Substitutions in a nanobody directed at an AMP-dependent ligase domain

The target was the AMP-dependent ligase C-terminal domain-containing protein from Hymenobacteraceae.

Target sequence: MLISHGVNFFHTQVEDVLKELLHISSYYQVTATRTGSMDKVEVSNELDEFYMHTLGLSEITEESVVQHESLRQLRGECIKKIKDNIGLSMDVKLVAYGALPRSEGGKLSRIKDLRTVYS

Starting nanobody, numbered sequentially along the chain: QVKLEESGGGLVQAGGSLRLSCAASGRDLSDFKFGWFRQTPGKERELVAAIGMSSSNTHYADSVKGRFTISRDNAKSTVYLQMNSLKPEDTAVYYCAANDKYNDETYWGPGTQVTVSS

Co-folded model of the target and the binder:
Amino acid sequence: MLISHGVNFFHTQVEDVLKELLHISSYYQVTATRTGSMDKVEVSNELDEFYMHTLGLSEITEESVVQHESLRQLRGECIKKIKDNIGLSMDVKLVAYGALPRSEGGKLSRIKDLRTVYS
Amino acid sequence: QVKLEESGGGLVQAGGSLRLSCAASGRDLSDFKFGWFRQTPGKERELVAAIGMSSSNTHYADSVKGRFTISRDNAKSTVYLQMNSLKPEDTAVYYCAANDKYNDETYWGPGTQVTVSS
Repeated sequence: MLISHGVNFFHTQVEDVLKELLHISSYYQVTATRTGSMDKVEVSNELDEFYMHTLGLSEITEESVVQHESLRQLRGECIKKIKDNIGLSMDVKLVAYGALPRSEGGKLSRIKDLRTVYS
Repeated sequence: QVKLEESGGGLVQAGGSLRLSCAASGRDLSDFKFGWFRQTPGKERELVAAIGMSSSNTHYADSVKGRFTISRDNAKSTVYLQMNSLKPEDTAVYYCAANDKYNDETYWGPGTQVTVSS
């Protein structure tokens, strides 16, 4: 189980990695899913507000990443730094600044566990 | 609260150099990243340069790459923009911005005018 007992510890380690990246904001969400017998973990990372100005984009889509080498390189850097610092392979999804839902008071839920059996 | 105050702007001939300073006060800024933006009348602000919490983690707009250098001195709570080989197209109000990576709050300075004459 990649995030059951270590949810806050794992969450905190992801946050520490992301704060070192120039183009990534403090807003992220870790989503755990299960397909068949395999768990998958994805980190959705908002791009930094400064970087959004550089790109001139209001949204980040899969086509945006395909068209911009800098976004592909940034995604790869996120994956590598998470693996190097946490020891786990995670998928990374880049999203626009402000794209992740905020709860009341502007806070973001960091963990979304969609697995039905494990805790 | 973080307060930012730019200095070092002014009039310079094309080909000349200026060094902008951004003094930050109010909080320990080691957890902040900084950017220099510029704006001409009637246009949106554009990012010129950014620096992360590590001084080696920098980004530059294509129009200034190789000519401008961003740096920071956390002990002095100051960020710098060294501008070399200035062109008339660099004429703008230059703004310092700070972003608190933990709270994701952005603070802006009042700006300093840079005018490059031909």

Every structure and binding outcome described here was predicted by computer, and none was measured.

The first variant changed the nanobody's tyrosine 102 to tryptophan, in the CDR3 loop, and it ranked lower than the starting design. Tyr102 had rested against the target's Lys19 and formed a hydrogen bond with it. Tryptophan is larger and lacks the hydroxyl, so it may have fitted less well, although the new complex was too uncertain to tell. The starting design remained the reference, meaning the best design so far, from which each new variant was made and against which it was compared.

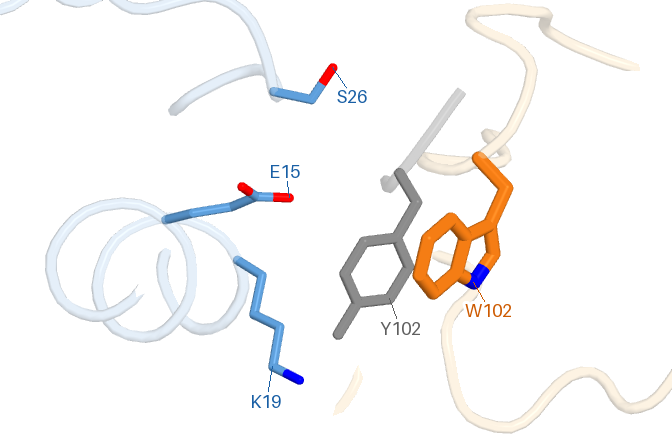
Tyrosine 102 to tryptophan is overlaid on the earlier design's pose, with the old side chain in gray, the new one in orange, and target Glu15, Lys19 and Ser26 in blue. These views use one predicted model apiece and draw its polar contacts as dashes; the text follows the consensus of the predictions, so the two can differ.

Changing alanine 50 to methionine, in CDR2, left the ranking about the same. Ala50 had touched the target's Leu22, and the longer methionine reached Phe50 as well. Elsewhere, binder Leu47 met target Thr54, while binder Asp104 gained a salt bridge to target Arg102 but also approached the negative Glu49. These effects may have offset one another, and alanine stayed.

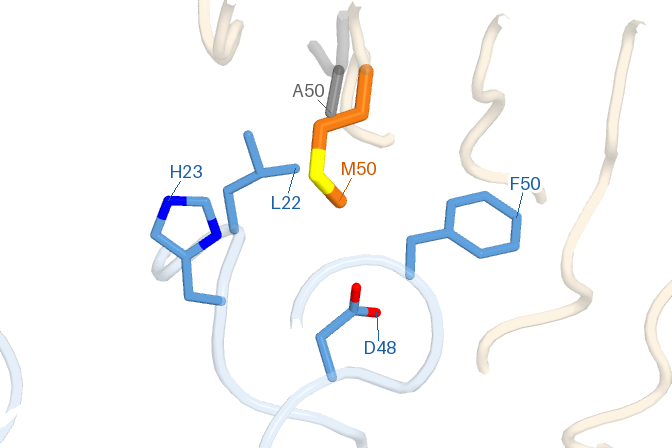
Alanine 50 to methionine is shown with target Leu22, His23 and Phe50.

Also in CDR2, histidine 59 to arginine made the nanobody less likely to bind, by the model. The histidine had lain against the target's His23. No reliable arrangement emerged for arginine, so it was only an inference that a long, charged side chain suited this spot less well than a compact ring.

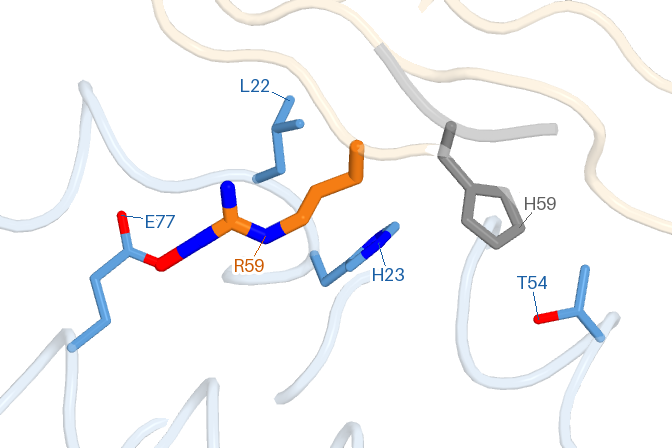
Histidine 59 to arginine appears beside target Leu22, His23 and Glu77.

The next variant combined glycine 52 to proline with asparagine 57 to tyrosine, both in CDR2, and ranked lower. Gly52 had only grazed the target's Leu22, while Asn57 had made a hydrogen bond to the backbone of Glu20. Proline restricts a loop's shape, and tyrosine replaces a small amide with a large ring. Either could have been responsible, and the model gave no dependable structure.

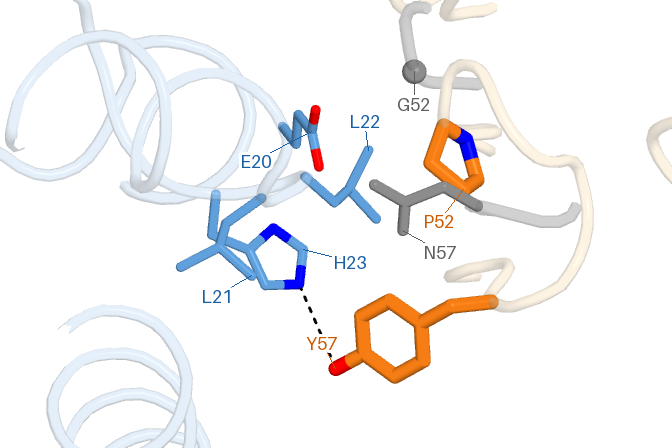
Glycine 52 to proline and asparagine 57 to tyrosine are drawn with target Glu20 through His23.

With asparagine 99 to tryptophan, in CDR3, the design again ranked lower. Asn99 had sat against the target's Phe50. An aromatic partner for a phenylalanine makes chemical sense, but a rigid double ring needs room, and perhaps there was too little. Where the tryptophan lay was left unresolved.

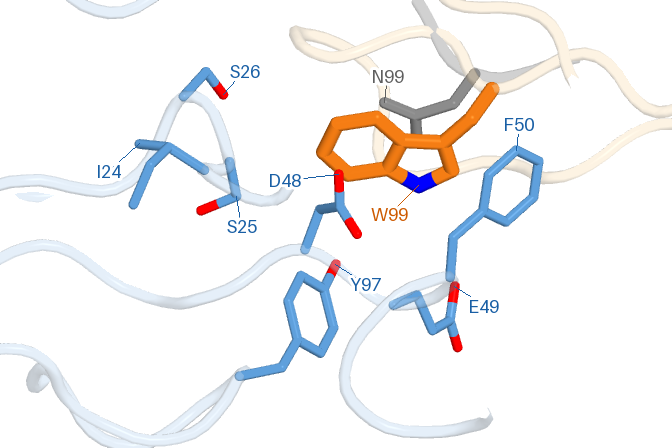
Asparagine 99 to tryptophan is shown near target Asp48, Glu49 and Phe50.

Aspartate 104 to glutamine, further along CDR3, made the design more likely to bind, by the model. Asp104 had contacted the target's Tyr27 and Tyr97 and hydrogen bonded to the latter, but its negative charge lay close to the target's Asp48. Glutamine kept both tyrosine contacts, bonded to Tyr97 through its backbone, touched Ser25 and added a hydrogen bond to Ser26. Elsewhere, binder Leu47 gained contact with target Thr54, and binder Met53 lost contact with target Lys19. The benefit probably came from removing a repulsion while keeping a polar group, and this variant became the reference.

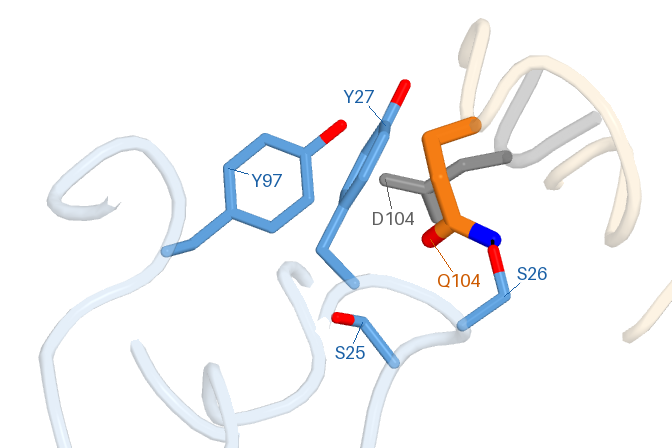
Aspartate 104 to glutamine is shown among target Ser25, Ser26, Tyr27 and Tyr97.

On that background, asparagine 99 to tyrosine together with tyrosine 102 to threonine ranked far lower. In the reference, Asn99 still met the target's Phe50, and Tyr102 only brushed Ser26. The model could not settle on a placement for the variant. A large ring at position 99 was again a suspect, but its effect could not be separated from the loss of the ring at 102.

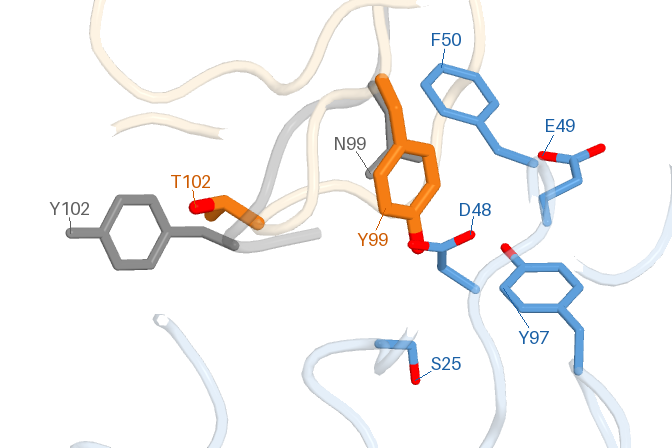
Asparagine 99 to tyrosine and tyrosine 102 to threonine appear with target Ser25, Asp48 and Phe50.

Another CDR3 pair, asparagine 103 to leucine and threonine 106 to histidine, was far less likely to bind, by the model. The backbone of Asn103 had hydrogen bonded to the target's Tyr27, and Thr106 had bonded to Glu49. A backbone bond can survive a change of side chain, so the missing threonine hydroxyl was a plausible cause. With two substitutions and no trustworthy structure, that remained a guess.

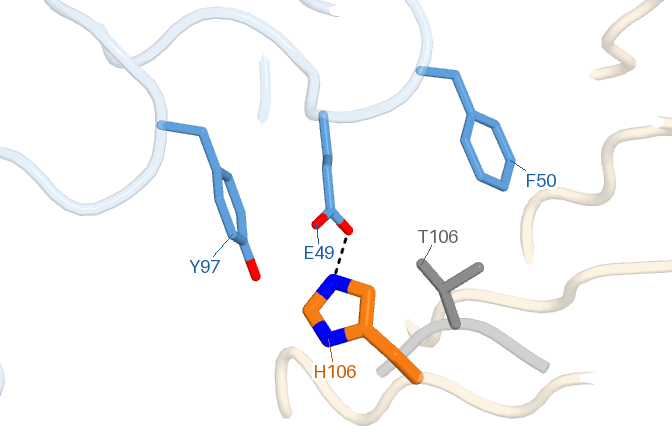
Threonine 106 to histidine is drawn with target Glu49, Phe50 and Tyr97.

Lysine 33 to threonine in CDR1, combined with threonine 58 to serine in CDR2, also ranked far lower. Lys33 had formed a salt bridge with the target's Asp48 and a hydrogen bond to the backbone of Leu22, whereas Thr58 had scarcely reached Leu22. Threonine has neither the length nor the charge of lysine, which made position 33 the likelier cause. However, that substitution was never tried alone, and the variant's geometry was uncertain.

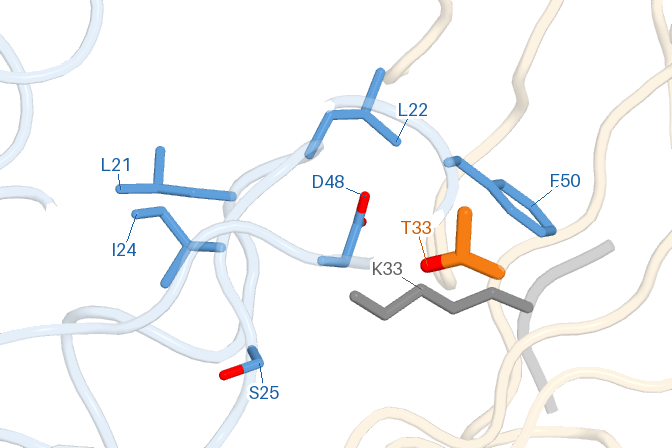
Lysine 33 to threonine is shown with target Leu22, Ile24 and Asp48.

The single substitution of asparagine 57 to threonine lowered the ranking. Threonine can form hydrogen bonds, but it is shorter and branches close to the main chain, so it may not have reached the backbone of the target's Glu20 as asparagine had. The prediction was too unclear to confirm this.

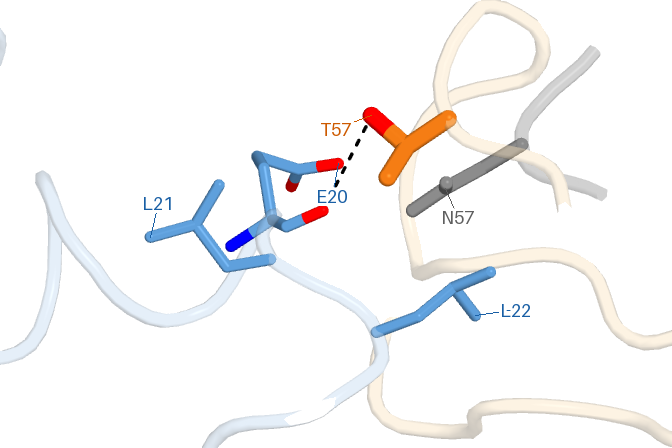
Asparagine 57 to threonine appears alongside target Glu20, Leu21 and Leu22.

Changing threonine 106 to alanine left the nanobody far less likely to bind, by the model. Thr106 had hydrogen bonded to the target's Glu49, and alanine has no hydroxyl to offer. Although the new contacts could not be established, this substitution came alone, so it showed that the threonine mattered in this reference, possibly through that bond.

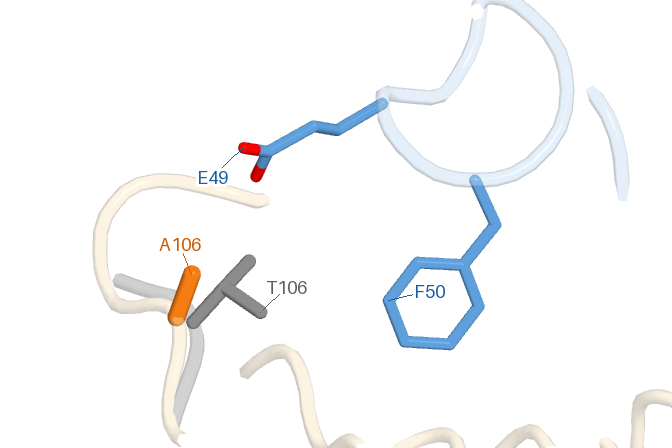
Threonine 106 to alanine is overlaid on the earlier design's pose, beside target Glu49 and Phe50.

Lysine 101 to tyrosine, in CDR3, ranked higher. Lys101 had lain along the target's Lys19 and used its own backbone to hydrogen bond with Ser26. Tyrosine preserved both interactions, settled against Ser25 and Ser26, and added a hydrogen bond to the backbone of Lys19. A broad, neutral ring with a polar tip apparently suited this surface, and it also avoided placing a positive charge beside a lysine. The reference now carried both Tyr101 and Gln104.

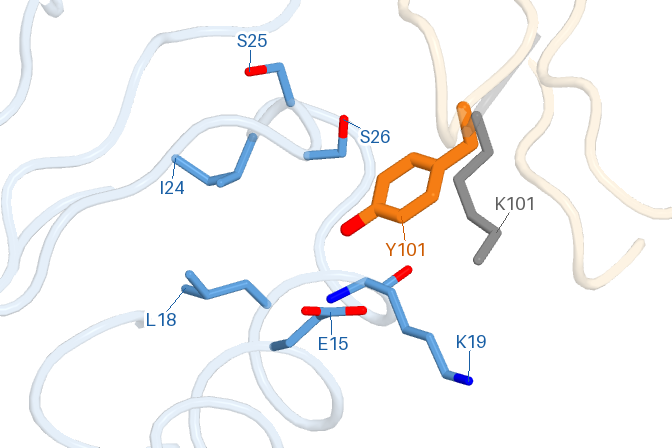
Lysine 101 to tyrosine is shown with target Lys19, Ser25 and Ser26.

Back in CDR2, glycine 52 to glutamine ranked far lower. Where glycine had made only glancing contact with the target's Leu22, glutamine formed a hydrogen bond to the backbone of Lys19, and binder Lys33 gained contact with Leu22. However, binder Leu47 lost target Thr54, and the backbone of binder Gln104 lost its bond to target Tyr97. These shifts did not readily explain so large a drop. The loop may have needed the small size or flexibility of glycine, which would also fit the earlier variant containing proline.

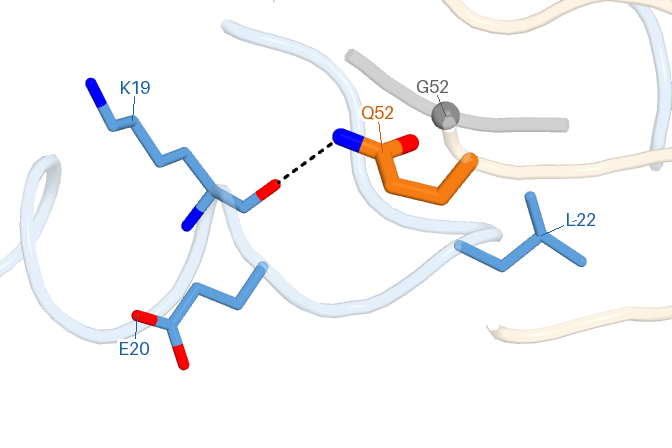
Glycine 52 to glutamine is drawn near target Lys19, Glu20 and Leu22.

A variant with tyrosine 102 to serine and glutamine 104 to methionine was less likely to bind, by the model. Tyr102 had lightly touched the target's Glu15, Lys19 and Ser26, and serine made no consistent contact at all. Methionine lay against target Ser25, Ser26, Tyr27 and Tyr97 and kept the backbone bond to Tyr97, but it lost glutamine's hydrogen bond to Ser26. Either loss, or both, could have contributed.

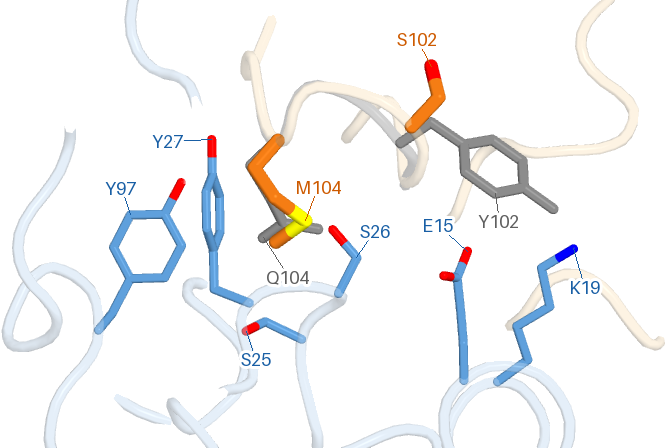
Tyrosine 102 to serine and glutamine 104 to methionine appear with target Lys19, Ser26, Tyr27 and Tyr97.

Tyrosine 101 to arginine sent the ranking far lower. Arginine still contacted the target's Lys19 and Ser26 and kept the backbone bond to Ser26, but it gave up Ser25 and the hydrogen bond to the Lys19 backbone. It also put a positive charge back beside Lys19. Since both lysine and arginine fared worse than tyrosine, repulsion was a reasonable part of the explanation.

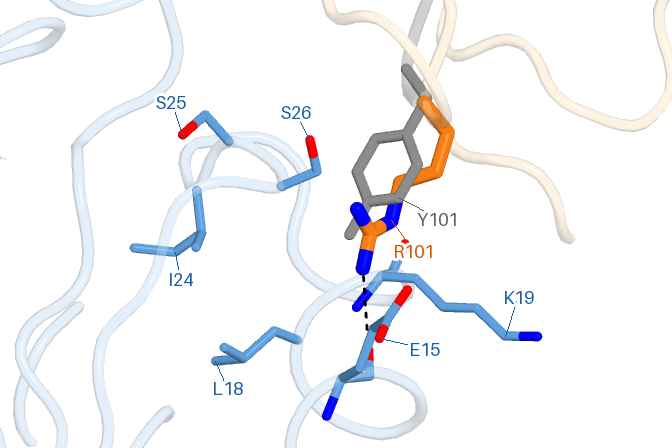
Tyrosine 101 to arginine is shown beside target Lys19, Ser25 and Ser26.

With histidine 59 to serine, the design was about as likely to bind as the reference, by the model. Serine replaced the ring's contact with target His23 by a hydrogen bond to the same residue, while binder Gln104 lost its backbone bond to target Tyr97. The position seemed to accept a small polar residue more readily than it had accepted arginine. The reference kept its histidine.

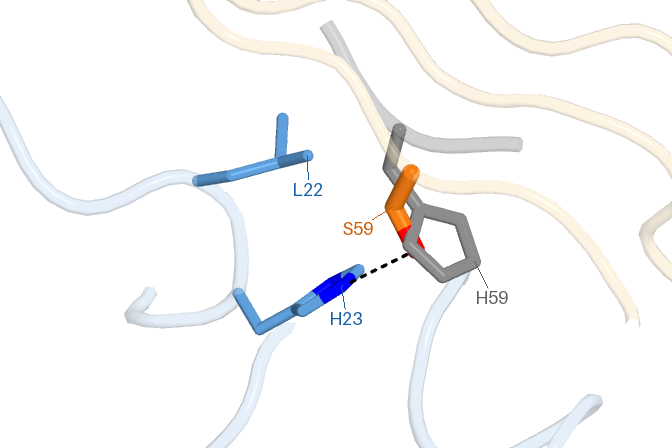
Histidine 59 to serine is drawn with target Leu22 and His23.

Tyrosine 101 to glutamine ranked lower. Of the tyrosine's interactions, only the backbone hydrogen bond to the target's Ser26 survived, although binder Lys33 gained contact with target Leu22. Being neutral and polar was evidently not enough here, which suggested that the ring's surface and the reach of its hydroxyl were part of tyrosine's advantage.

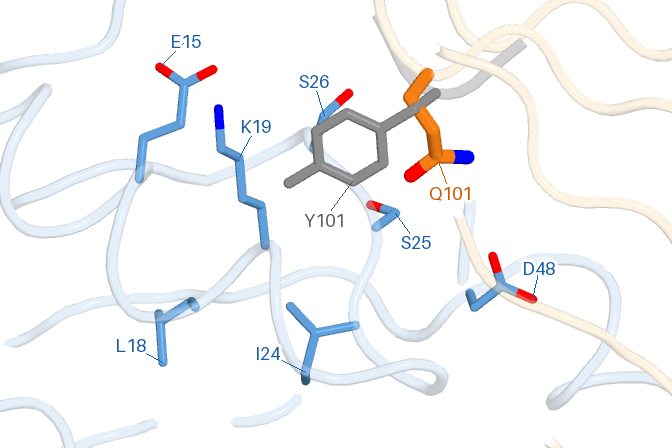
Tyrosine 101 to glutamine appears with target Lys19, Ile24, Ser25 and Ser26.

Glycine 35 to phenylalanine in CDR1, together with asparagine 99 to lysine in CDR3, made the nanobody more likely to bind, by the model. Gly35 had hardly reached the target's Phe50, whereas the new ring rested against it. Lys99 kept contact with Phe50 and added a salt bridge to the target's Asp48. Unlike the rings tried at 99, lysine offered a slender, flexible chain ending in a complementary charge.

The surrounding contacts shifted too. Binder Lys33 met target Leu22, binder Thr106 met Phe50, and the backbone of binder Tyr102 bonded to target Ser26. In exchange, the binder's Phe37 and Ala97 lost the target's His53 and Phe50, respectively, and Gln104 lost its backbone bond to Tyr97. Neither substitution was tried alone, so the credit belonged to the pair, and both entered the reference.

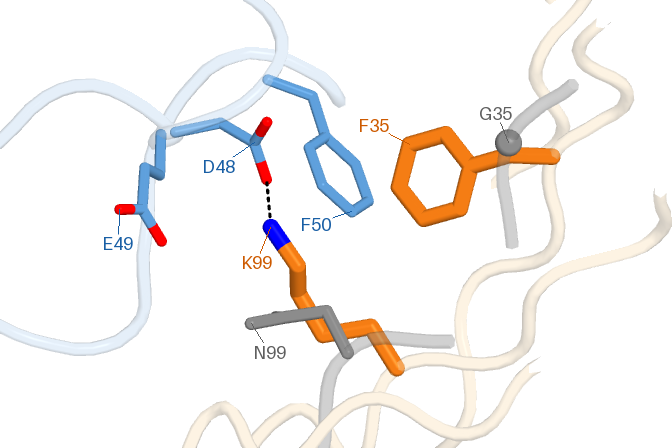
Glycine 35 to phenylalanine and asparagine 99 to lysine are shown with target Asp48, Glu49 and Phe50.

Asparagine 57 to glutamine ranked about level with that reference. Asn57 had bonded to the backbone of the target's Glu20 and touched Leu22. The longer amide instead touched Leu21 and hydrogen bonded to Glu77 and the backbone of Leu22. One set of interactions apparently stood in for the other, and the substitution was not carried forward.

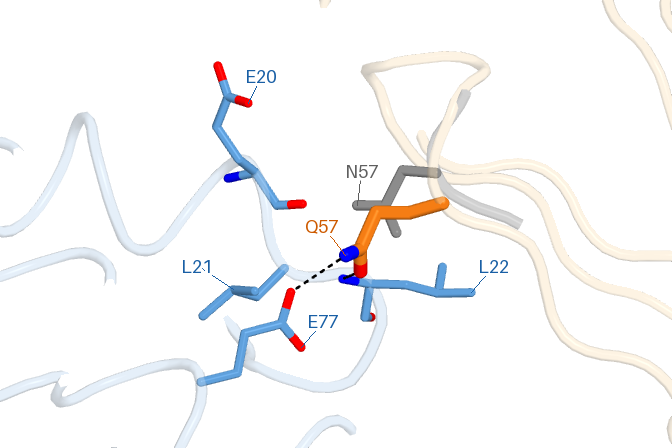
Asparagine 57 to glutamine is drawn with target Glu20, Leu21, Leu22 and Glu77.

The best design overall therefore carried glycine 35 to phenylalanine, asparagine 99 to lysine, lysine 101 to tyrosine and aspartate 104 to glutamine. It ranked far higher than the starting nanobody, and its interface was predicted with confidence.

Final sequence: QVKLEESGGGLVQAGGSLRLSCAASGRDLSDFKFFWFRQTPGKERELVAAIGMSSSNTHYADSVKGRFTISRDNAKSTVYLQMNSLKPEDTAVYYCAAKDYYNQETYWGPGTQVTVSS

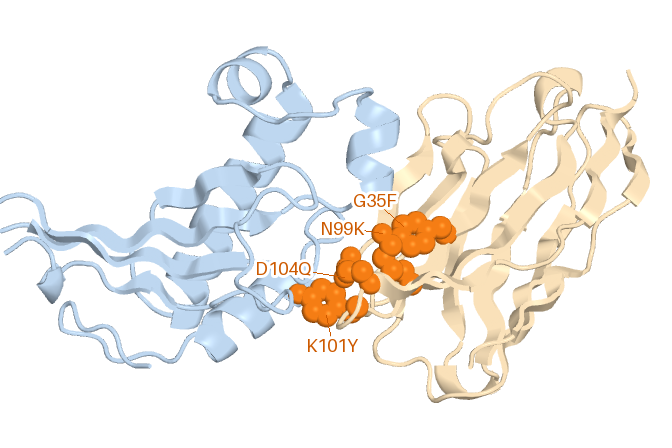
The whole final complex is shown with the target in pale blue, the binder in pale orange, and the side chains that differ from the start as orange spheres.

Taken together, the predictions favored a binder that covered the target's Phe50 and respected the negative charge beside it. In the final design, the binder's Phe35, Phe37, Lys99, Thr106 and Trp108 surrounded that ring, with Lys99 also pairing with target Asp48. Along the target's Lys19 and Ser25 through Tyr27, they favored neutral side chains able both to cover surface and to hydrogen bond, namely tyrosines at binder positions 101 and 102 and glutamine at 104. The target's backbone from Glu20 to Ile24 was served by hydrogen bond donors, the binder's Lys33 and an amide at 57, while either histidine or serine at 59 suited target His23.

The predictions went against a negative charge at binder position 104, a positive charge at 101 or 59, and tryptophan at 102. Variants with a large ring at 99 also ranked lower, as did all those that replaced Gly52 or Thr106. Extra contacts alone did not reliably help. The designs the model preferred added them while also matching the target's nearby charges more closely.